The target was L-dopachrome isomerase from Zetaproteobacteria. The site of interest was a largely helical surface where hydrophobic and charged side chains lay side by side.

Target sequence: MPYLHIHTNVKIENHPDFLARCSHLAAVALEKPESYVMVELSDNCSMVFAGSDLPLVFVELKSIGISPADTSHVSNKFSKMIHKLLGVDMSRIYIEFESPERDMFGWKGGTF

The starting binder was a 72-residue minibinder: MSERERRLRDLMEDFYRALKVYRERGAALAQQYLEDVSDDEEFIRFFKEATASAGGDVDEIAALFEEWLREQ

Structure prediction before any mutation:
């Protein structure tokens, strides 16, 4: 159900470890079973923000039913983890949240 | 809301989420969650010590947290 796509210009050396940490954090922060969490990583990308290629991260997070009360908390926890693991300045970490409509989110040959 | 009230609310939220992870997944994943998301090193140390000694007793850990929080 939750889907995360992390984009960064940082080169991440241990992909399995980073993906596992993202998956676990998403499950805990969203209060969803980790069995429903999907994480995609695009690292070492060519990226600029504010005219600079200093380290940066853009995250897309899709989760049915996520609300503004949840997004502030999730943003805080993900930004802290990303800052700790990758050394990216908090001001260069952006997260876009989306709550798909259930009928627009397919799974197992049907919709939710 | 004051800075102290905000800090206490954040500690409580982090604690009870980590405690749920402890109950469902064990001490290692609960400790890793806090290490990844908390800036409070004394709190992380407290949680590691409490979860190492409690033998799975979630109520004991919660009681220890309440005592620890009063000492803050």
């Amino acid at each position: 159900m939750p889907y995360l796509h992390i984009h960064t210009n940082v080169k991440i050396e241990n992909h399995p470890d980073f993906l596992a940490r993202c998956s676990h954090l998403a499950a805990v922060a969203l209060e969803k079973p980790e069995s429903y969490v999907m994480v995609e990583l695009s690292d070492n990308c060519s990226m600029v923000f504010a005219g600079s290629d200093l380290p940066l991260v853009f995250v897309e997070l899709k989760s049915i039913g996520i609300s503004p009360a949840d997004t502030s908390h999730v943003s805080n926890k993900f930004s802290k983890m990303i800052h700790k693991l990758l050394g990216v300045d908090m001001s260069r970490i952006y997260i876009e949240f989306e709550s798909p409509e259930r009928d627009m989110f397919g799974w197992k040959g049907g919709t939710f | 809301m004051s800075e102290r009230e905000r800090r206490l609310r954040d500690l409580m939220e982090d604690f009870y989420r980590a405690l749920k992870v402890y109950r469902e997944r064990g001490a290692a994943l609960a400790q890793q969650y806090l290490e990844d998301v908390s800036d409070d090193e004394e709190f992380i140390r407290f949680f590691k010590e409490a979860t190492a000694s409690a033998g799975g007793d979630v109520d004991e850990i919660a009681a220890l947290f309440e005592e620890w929080l009063r000492e803050q």

All structures and binding effects described here came from computation, not from experiment. Each mutant was made from, and compared with, the best design up to that point, called the parent sequence. The starting binder could not be placed reliably on the target.

## Mutant 1: Y33R and E35T

The Y33R/E35T mutant was predicted to bind worse than the parent sequence and was dropped. In the binder's second helix, an aromatic ring gave way to a positive charge, and an acid to a small, β-branched residue. Neither sequence had a dependable pose, so the loss could not be traced to a contact or to either mutation.

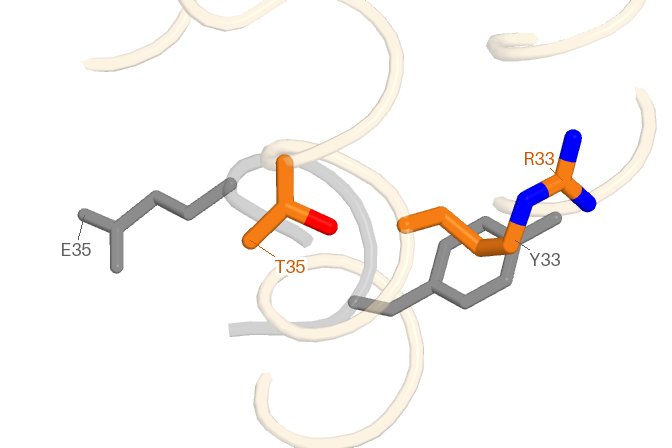
Y33R and E35T, with the old binder laid onto the new pose and no target residue near enough to draw; close-ups show old side chains in gray, new ones in orange and target residues in blue. These views use one predicted model apiece and draw its polar contacts as dashes; the description keeps to bonds found in a majority of the models.

## Mutant 2: D36F

The D36F mutant was expected to bind more weakly than the parent sequence. It replaced a short acid in the second helix with a bulky hydrophobic ring. The binder's placement remained uncertain, leaving the decline unexplained.

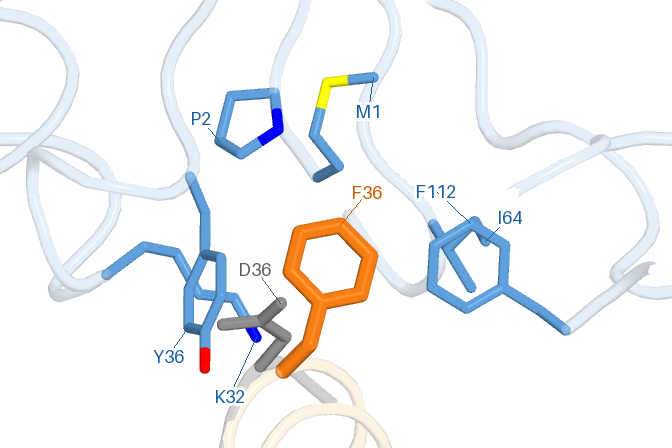
D36F, with the old binder laid onto the new pose, beside target M1, P2, K32, Y36, I64 and F112.

## Mutant 3: Q32E

With Q32E in place, the binder underperformed the parent sequence in the prediction. This second-helix mutation preserved size and shape while adding a negative charge. No trustworthy pose showed why that was unfavorable.

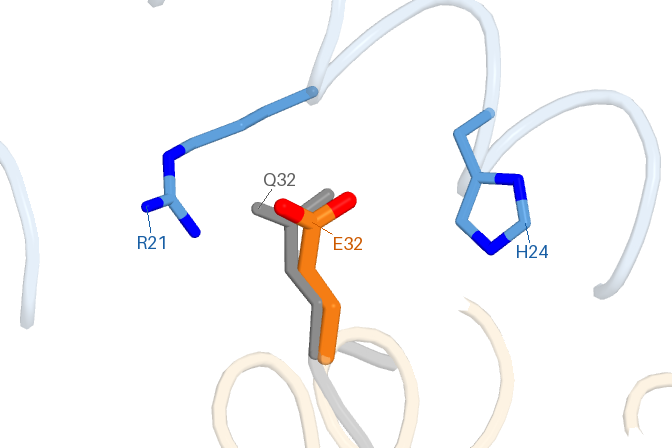
Q32E with target R21 and H24.

## Mutant 4: V21Y and Q32H

Together, V21Y and Q32H were predicted to impair binding. One put a large phenol ring on the first helix, and the other an imidazole on the second. With the complex still poorly defined, neither could be singled out.

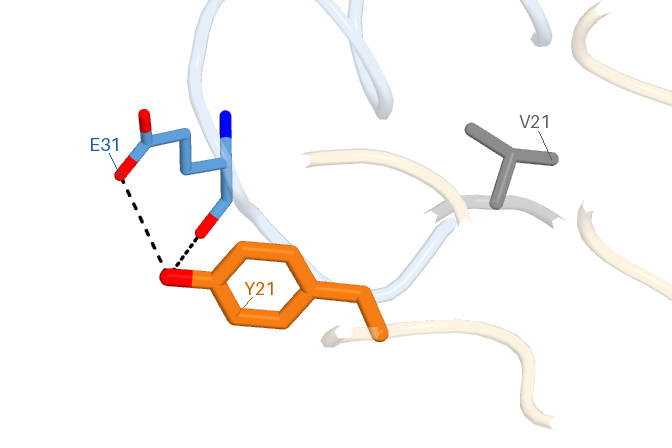
V21Y, with the old binder laid onto the new pose, beside target E31.

## Mutant 5: E13D and D14S

When the binder carried E13D and D14S, its complex was expected to form about as readily as before. The pair shortened one acid on the first helix and removed the charge of its neighbor. No clear binding mode emerged.

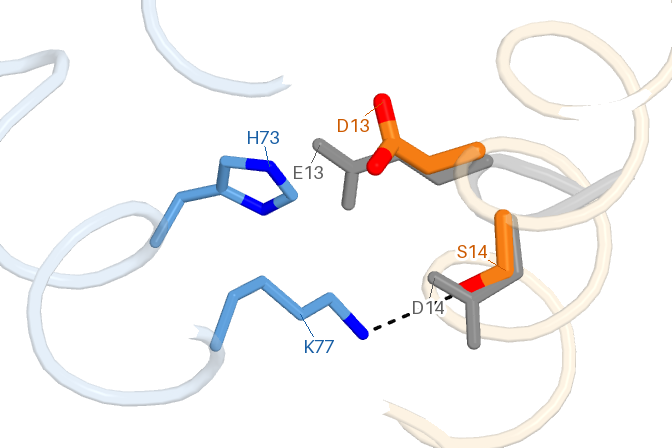
E13D and D14S with target H73 and K77.

## Mutant 6: L29T

Against the parent sequence, the computed effect of L29T on binding was negative. Threonine offers less hydrophobic surface than leucine and suits a helix less well. Either might have mattered in the second helix, but there were no reliable contacts to consult.

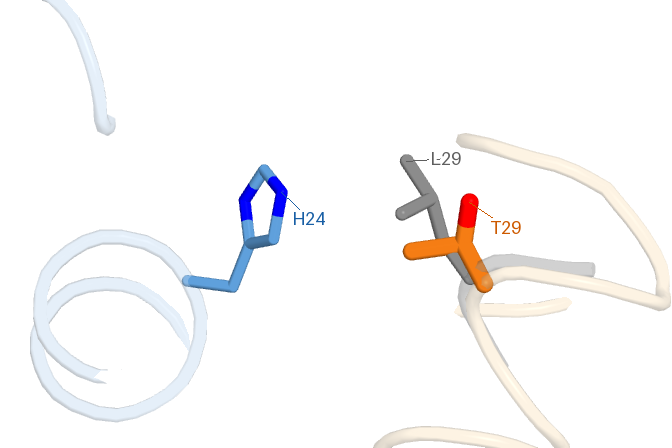
L29T with target H24.

## Mutant 7: E13K and R17S

The E13K/R17S mutant brought neither gain nor loss in predicted binding. The mutations reversed one charge on the first helix and removed another a turn away. The binder still lacked a settled position, and the starting sequence remained the parent.

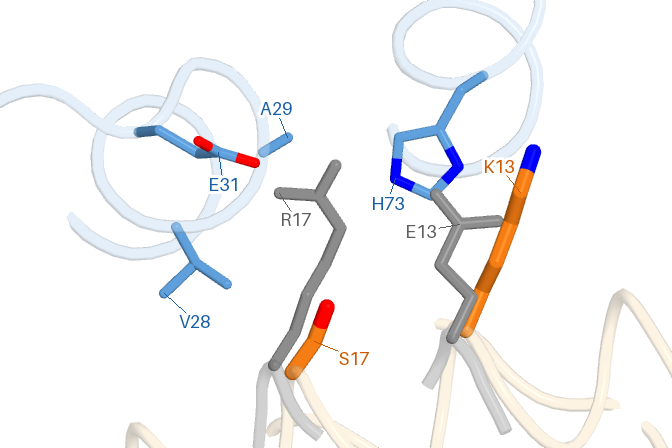
R17S and E13K with target V28, A29, E31 and H73.

## Mutant 8: R9D and S38Q

The R9D/S38Q mutant was expected to bind more strongly, and it became the parent sequence. The binder now adopted a credible pose. Its Q38, in the loop after the second helix, made a backbone hydrogen bond to target K84, while D9, in the first helix, had no persistent target contact.

Exchanging arginine for aspartate may have eased the approach to a lysine-rich surface, and glutamine may have favored a useful loop shape. Since both arrived together, neither could take the credit alone.

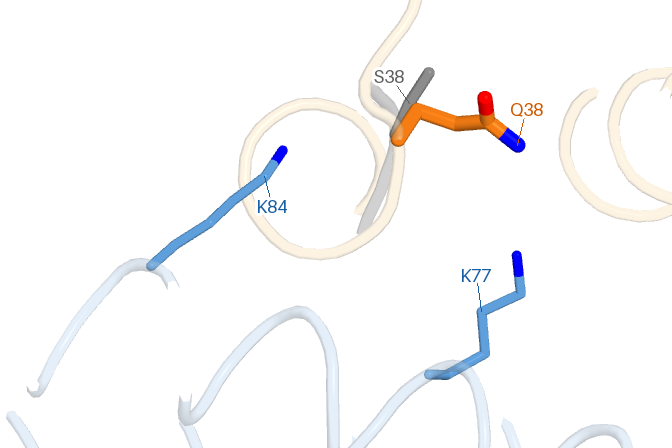
S38Q with target K77 and K84.

## Mutant 9: L29N and Q38Y

With L29N and Q38Y in place, the binder fell far below the parent sequence in predicted binding. Binder L29 had rested against target H24 and made a backbone hydrogen bond with it, while Q38 had bonded to target K84. After the changes, the pose became unreliable. The polar asparagine echoed the unfavorable L29T, but the bulky tyrosine in the loop could equally have been responsible.

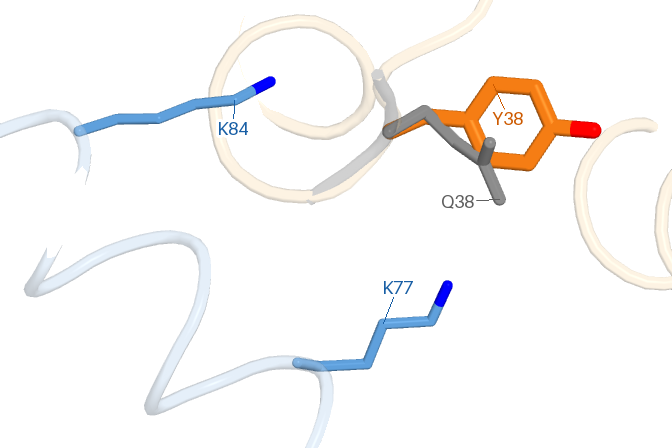
Q38Y with target K77 and K84.

## Mutant 10: V37W

V37W was predicted to impair binding severely. Binder V37, late in the second helix, had nestled against target L25 and K77. With tryptophan there, no dependable pose remained, suggesting that a space suited to valine could not accommodate the large indole ring.

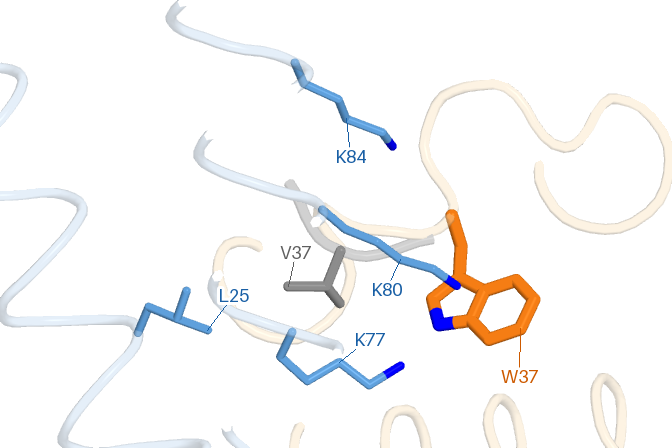
V37W, with the mutant laid onto the earlier design's pose, beside target L25, K77, K80 and K84.

## Mutant 11: Q38T

When the binder carried Q38T, its complex was expected to form far less readily. The well-defined pose, in which binder Q38 had bonded to target K84, disappeared. That bond used the backbone, but a side chain influences which conformations its backbone can adopt, and β-branched threonine may have disturbed the loop.

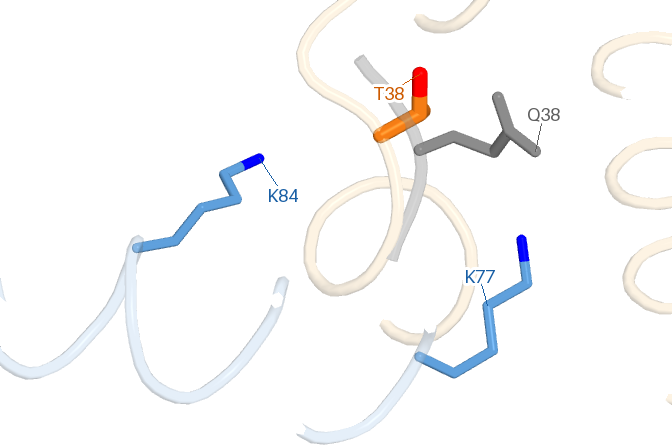
Q38T with target K77 and K84.

## Mutant 12: E13R

The computed effect of E13R on binding was essentially flat. Binder E13 had lain against target H73; arginine kept that contact and added a salt bridge to target D70. Nearby, binder R17 gained packing against target V28 but lost its hydrogen bond to that residue's backbone. The trade may have offset the new salt bridge, and the mutation was not kept.

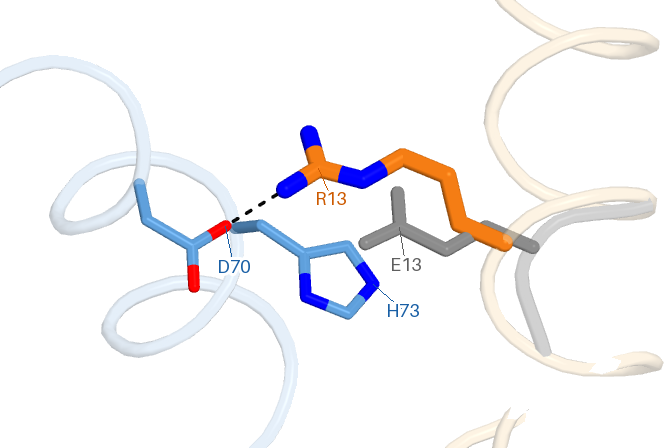
E13R with target D70 and H73.

## Mutant 13: E13F

The E13F mutant was predicted to bind far better and became the parent sequence. Whereas glutamate had packed only against target H73, phenylalanine also reached target K77. In addition, binder D9 gained a hydrogen bond to target H73, and binder R17 packed against target V28.

A flat ring can lie against both a histidine and the hydrocarbon stem of a lysine. Since aspartate, lysine and arginine at position 13 had brought no gain, the first two in double mutants, this spot appeared to reward nonpolar surface more than either charge.

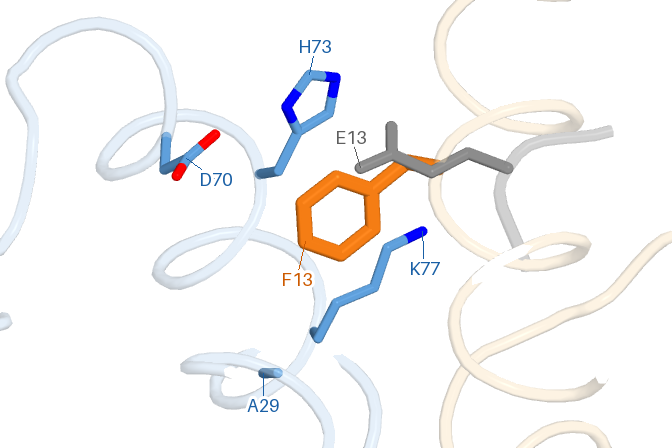
E13F with target A29, D70, H73 and K77.

## Mutant 14: Q38L

The Q38L mutant was expected to bind more weakly than the parent sequence. Leucine retained the backbone hydrogen bond to target K84, but salt bridges were lost from binder D10 to target K77 and from binder D39 to target K80. Position 38 thus seemed to influence how other residues met the target. Unbranched, polar glutamine may have suited the loop better than threonine or leucine.

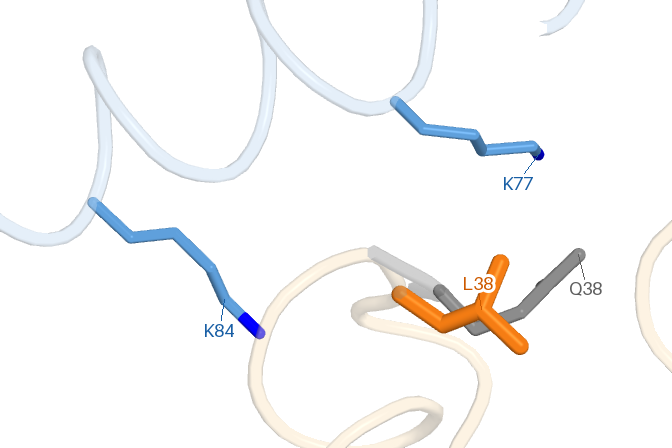
Q38L with target K77 and K84.

## Mutant 15: R17K and D36Y

With R17K and D36Y in place, the binder greatly underperformed the parent sequence in the prediction. Binder R17 had packed against target V28 and E31, formed a salt bridge with E31 and hydrogen-bonded to the backbone of target A29. Binder D36 had paired with target R21 and touched target M81.

The mutant had no reliable pose. Lysine keeps arginine's charge but lacks its broad hydrogen-bonding group, and tyrosine cannot replace an acid in a salt bridge. Either could have done the damage, although D36F had also been unfavorable.

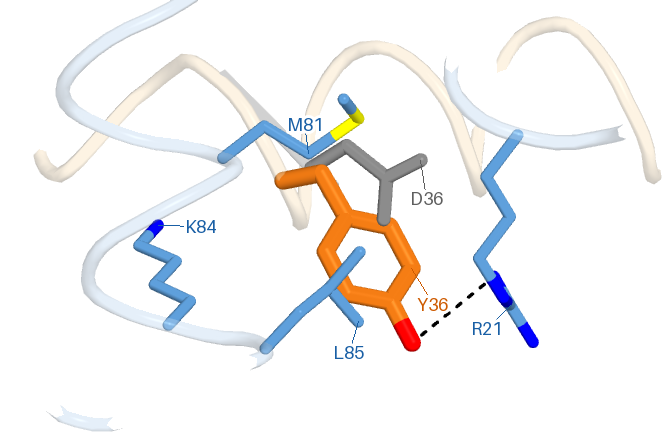
D36Y with target R21, M81, K84 and L85.

## Mutant 16: R25N

R25N made little difference to predicted binding and was not kept. Binder R25, in the first helix, had formed a salt bridge with target E34, whereas asparagine made no lasting contact. The ion pair apparently contributed little, as is common when water competes for the charges.

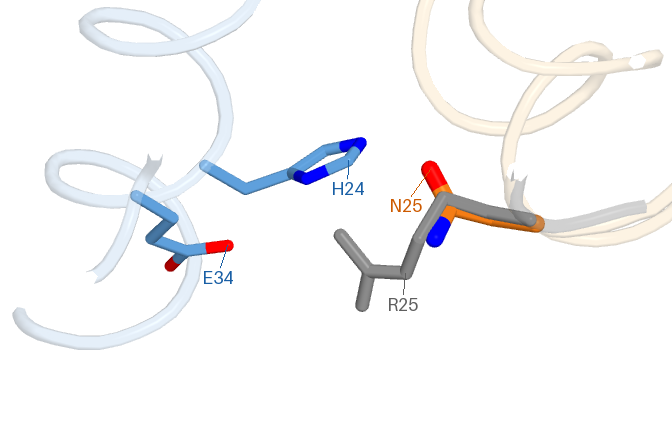
R25N with target H24 and E34.

## Mutant 17: V21A

When the binder carried V21A, its complex was expected to form more readily, and the mutation was kept. Alanine touched target V28, as valine had. Binder R17 gained packing against target A29, and binder K20 gained both packing and a salt bridge with target E31. The smaller, helix-favoring residue may have let the first helix settle closer, a reading consistent with the poor showing of the mutant containing V21Y.

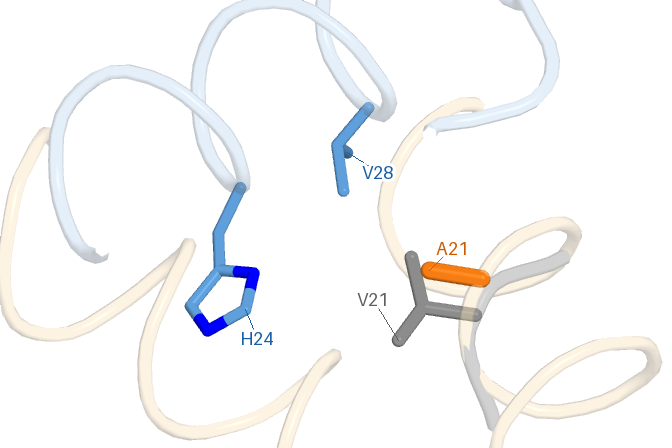
V21A with target H24 and V28.

## What the target favored

The best design carried R9D, E13F, V21A and S38Q. It had a well-defined modelled interface and was predicted to bind far better than the starting binder.

Final sequence: MSERERRLDDLMFDFYRALKAYRERGAALAQQYLEDVQDDEEFIRFFKEATASAGGDVDEIAALFEEWLREQ

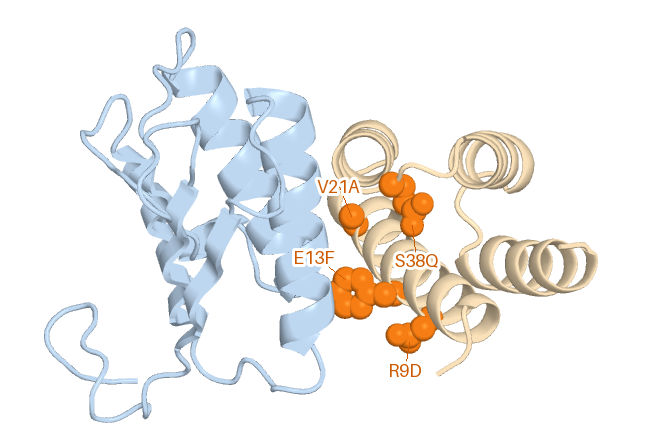
The final complex, with the target in pale blue, the binder in pale orange and side chains that differ from the start as orange spheres.

The predictions favored nonpolar contacts of the right size: an aromatic ring at binder position 13 against target H73 and K77, a small residue at 21 against target V28, and a compact valine at 37 against target L25 and K77. Binder L29 and Y33 added contacts along target H24, L25, V28 and A29.

Complementary charges surrounded these contacts. Binder D10, D14 and D39 met target K77, K80 and K84, binder D36 paired with target R21, and binder R17 and K20 engaged target E31, with R17 also reaching target D70. Most of these pairs were never tested singly, and the one from binder R25 appeared dispensable. In the loop, glutamine was the preferred residue at 38.

The predictions argued against a bulky ring at binder position 36 or 37, a small polar residue at 29, an acid at 32, and threonine or leucine at 38.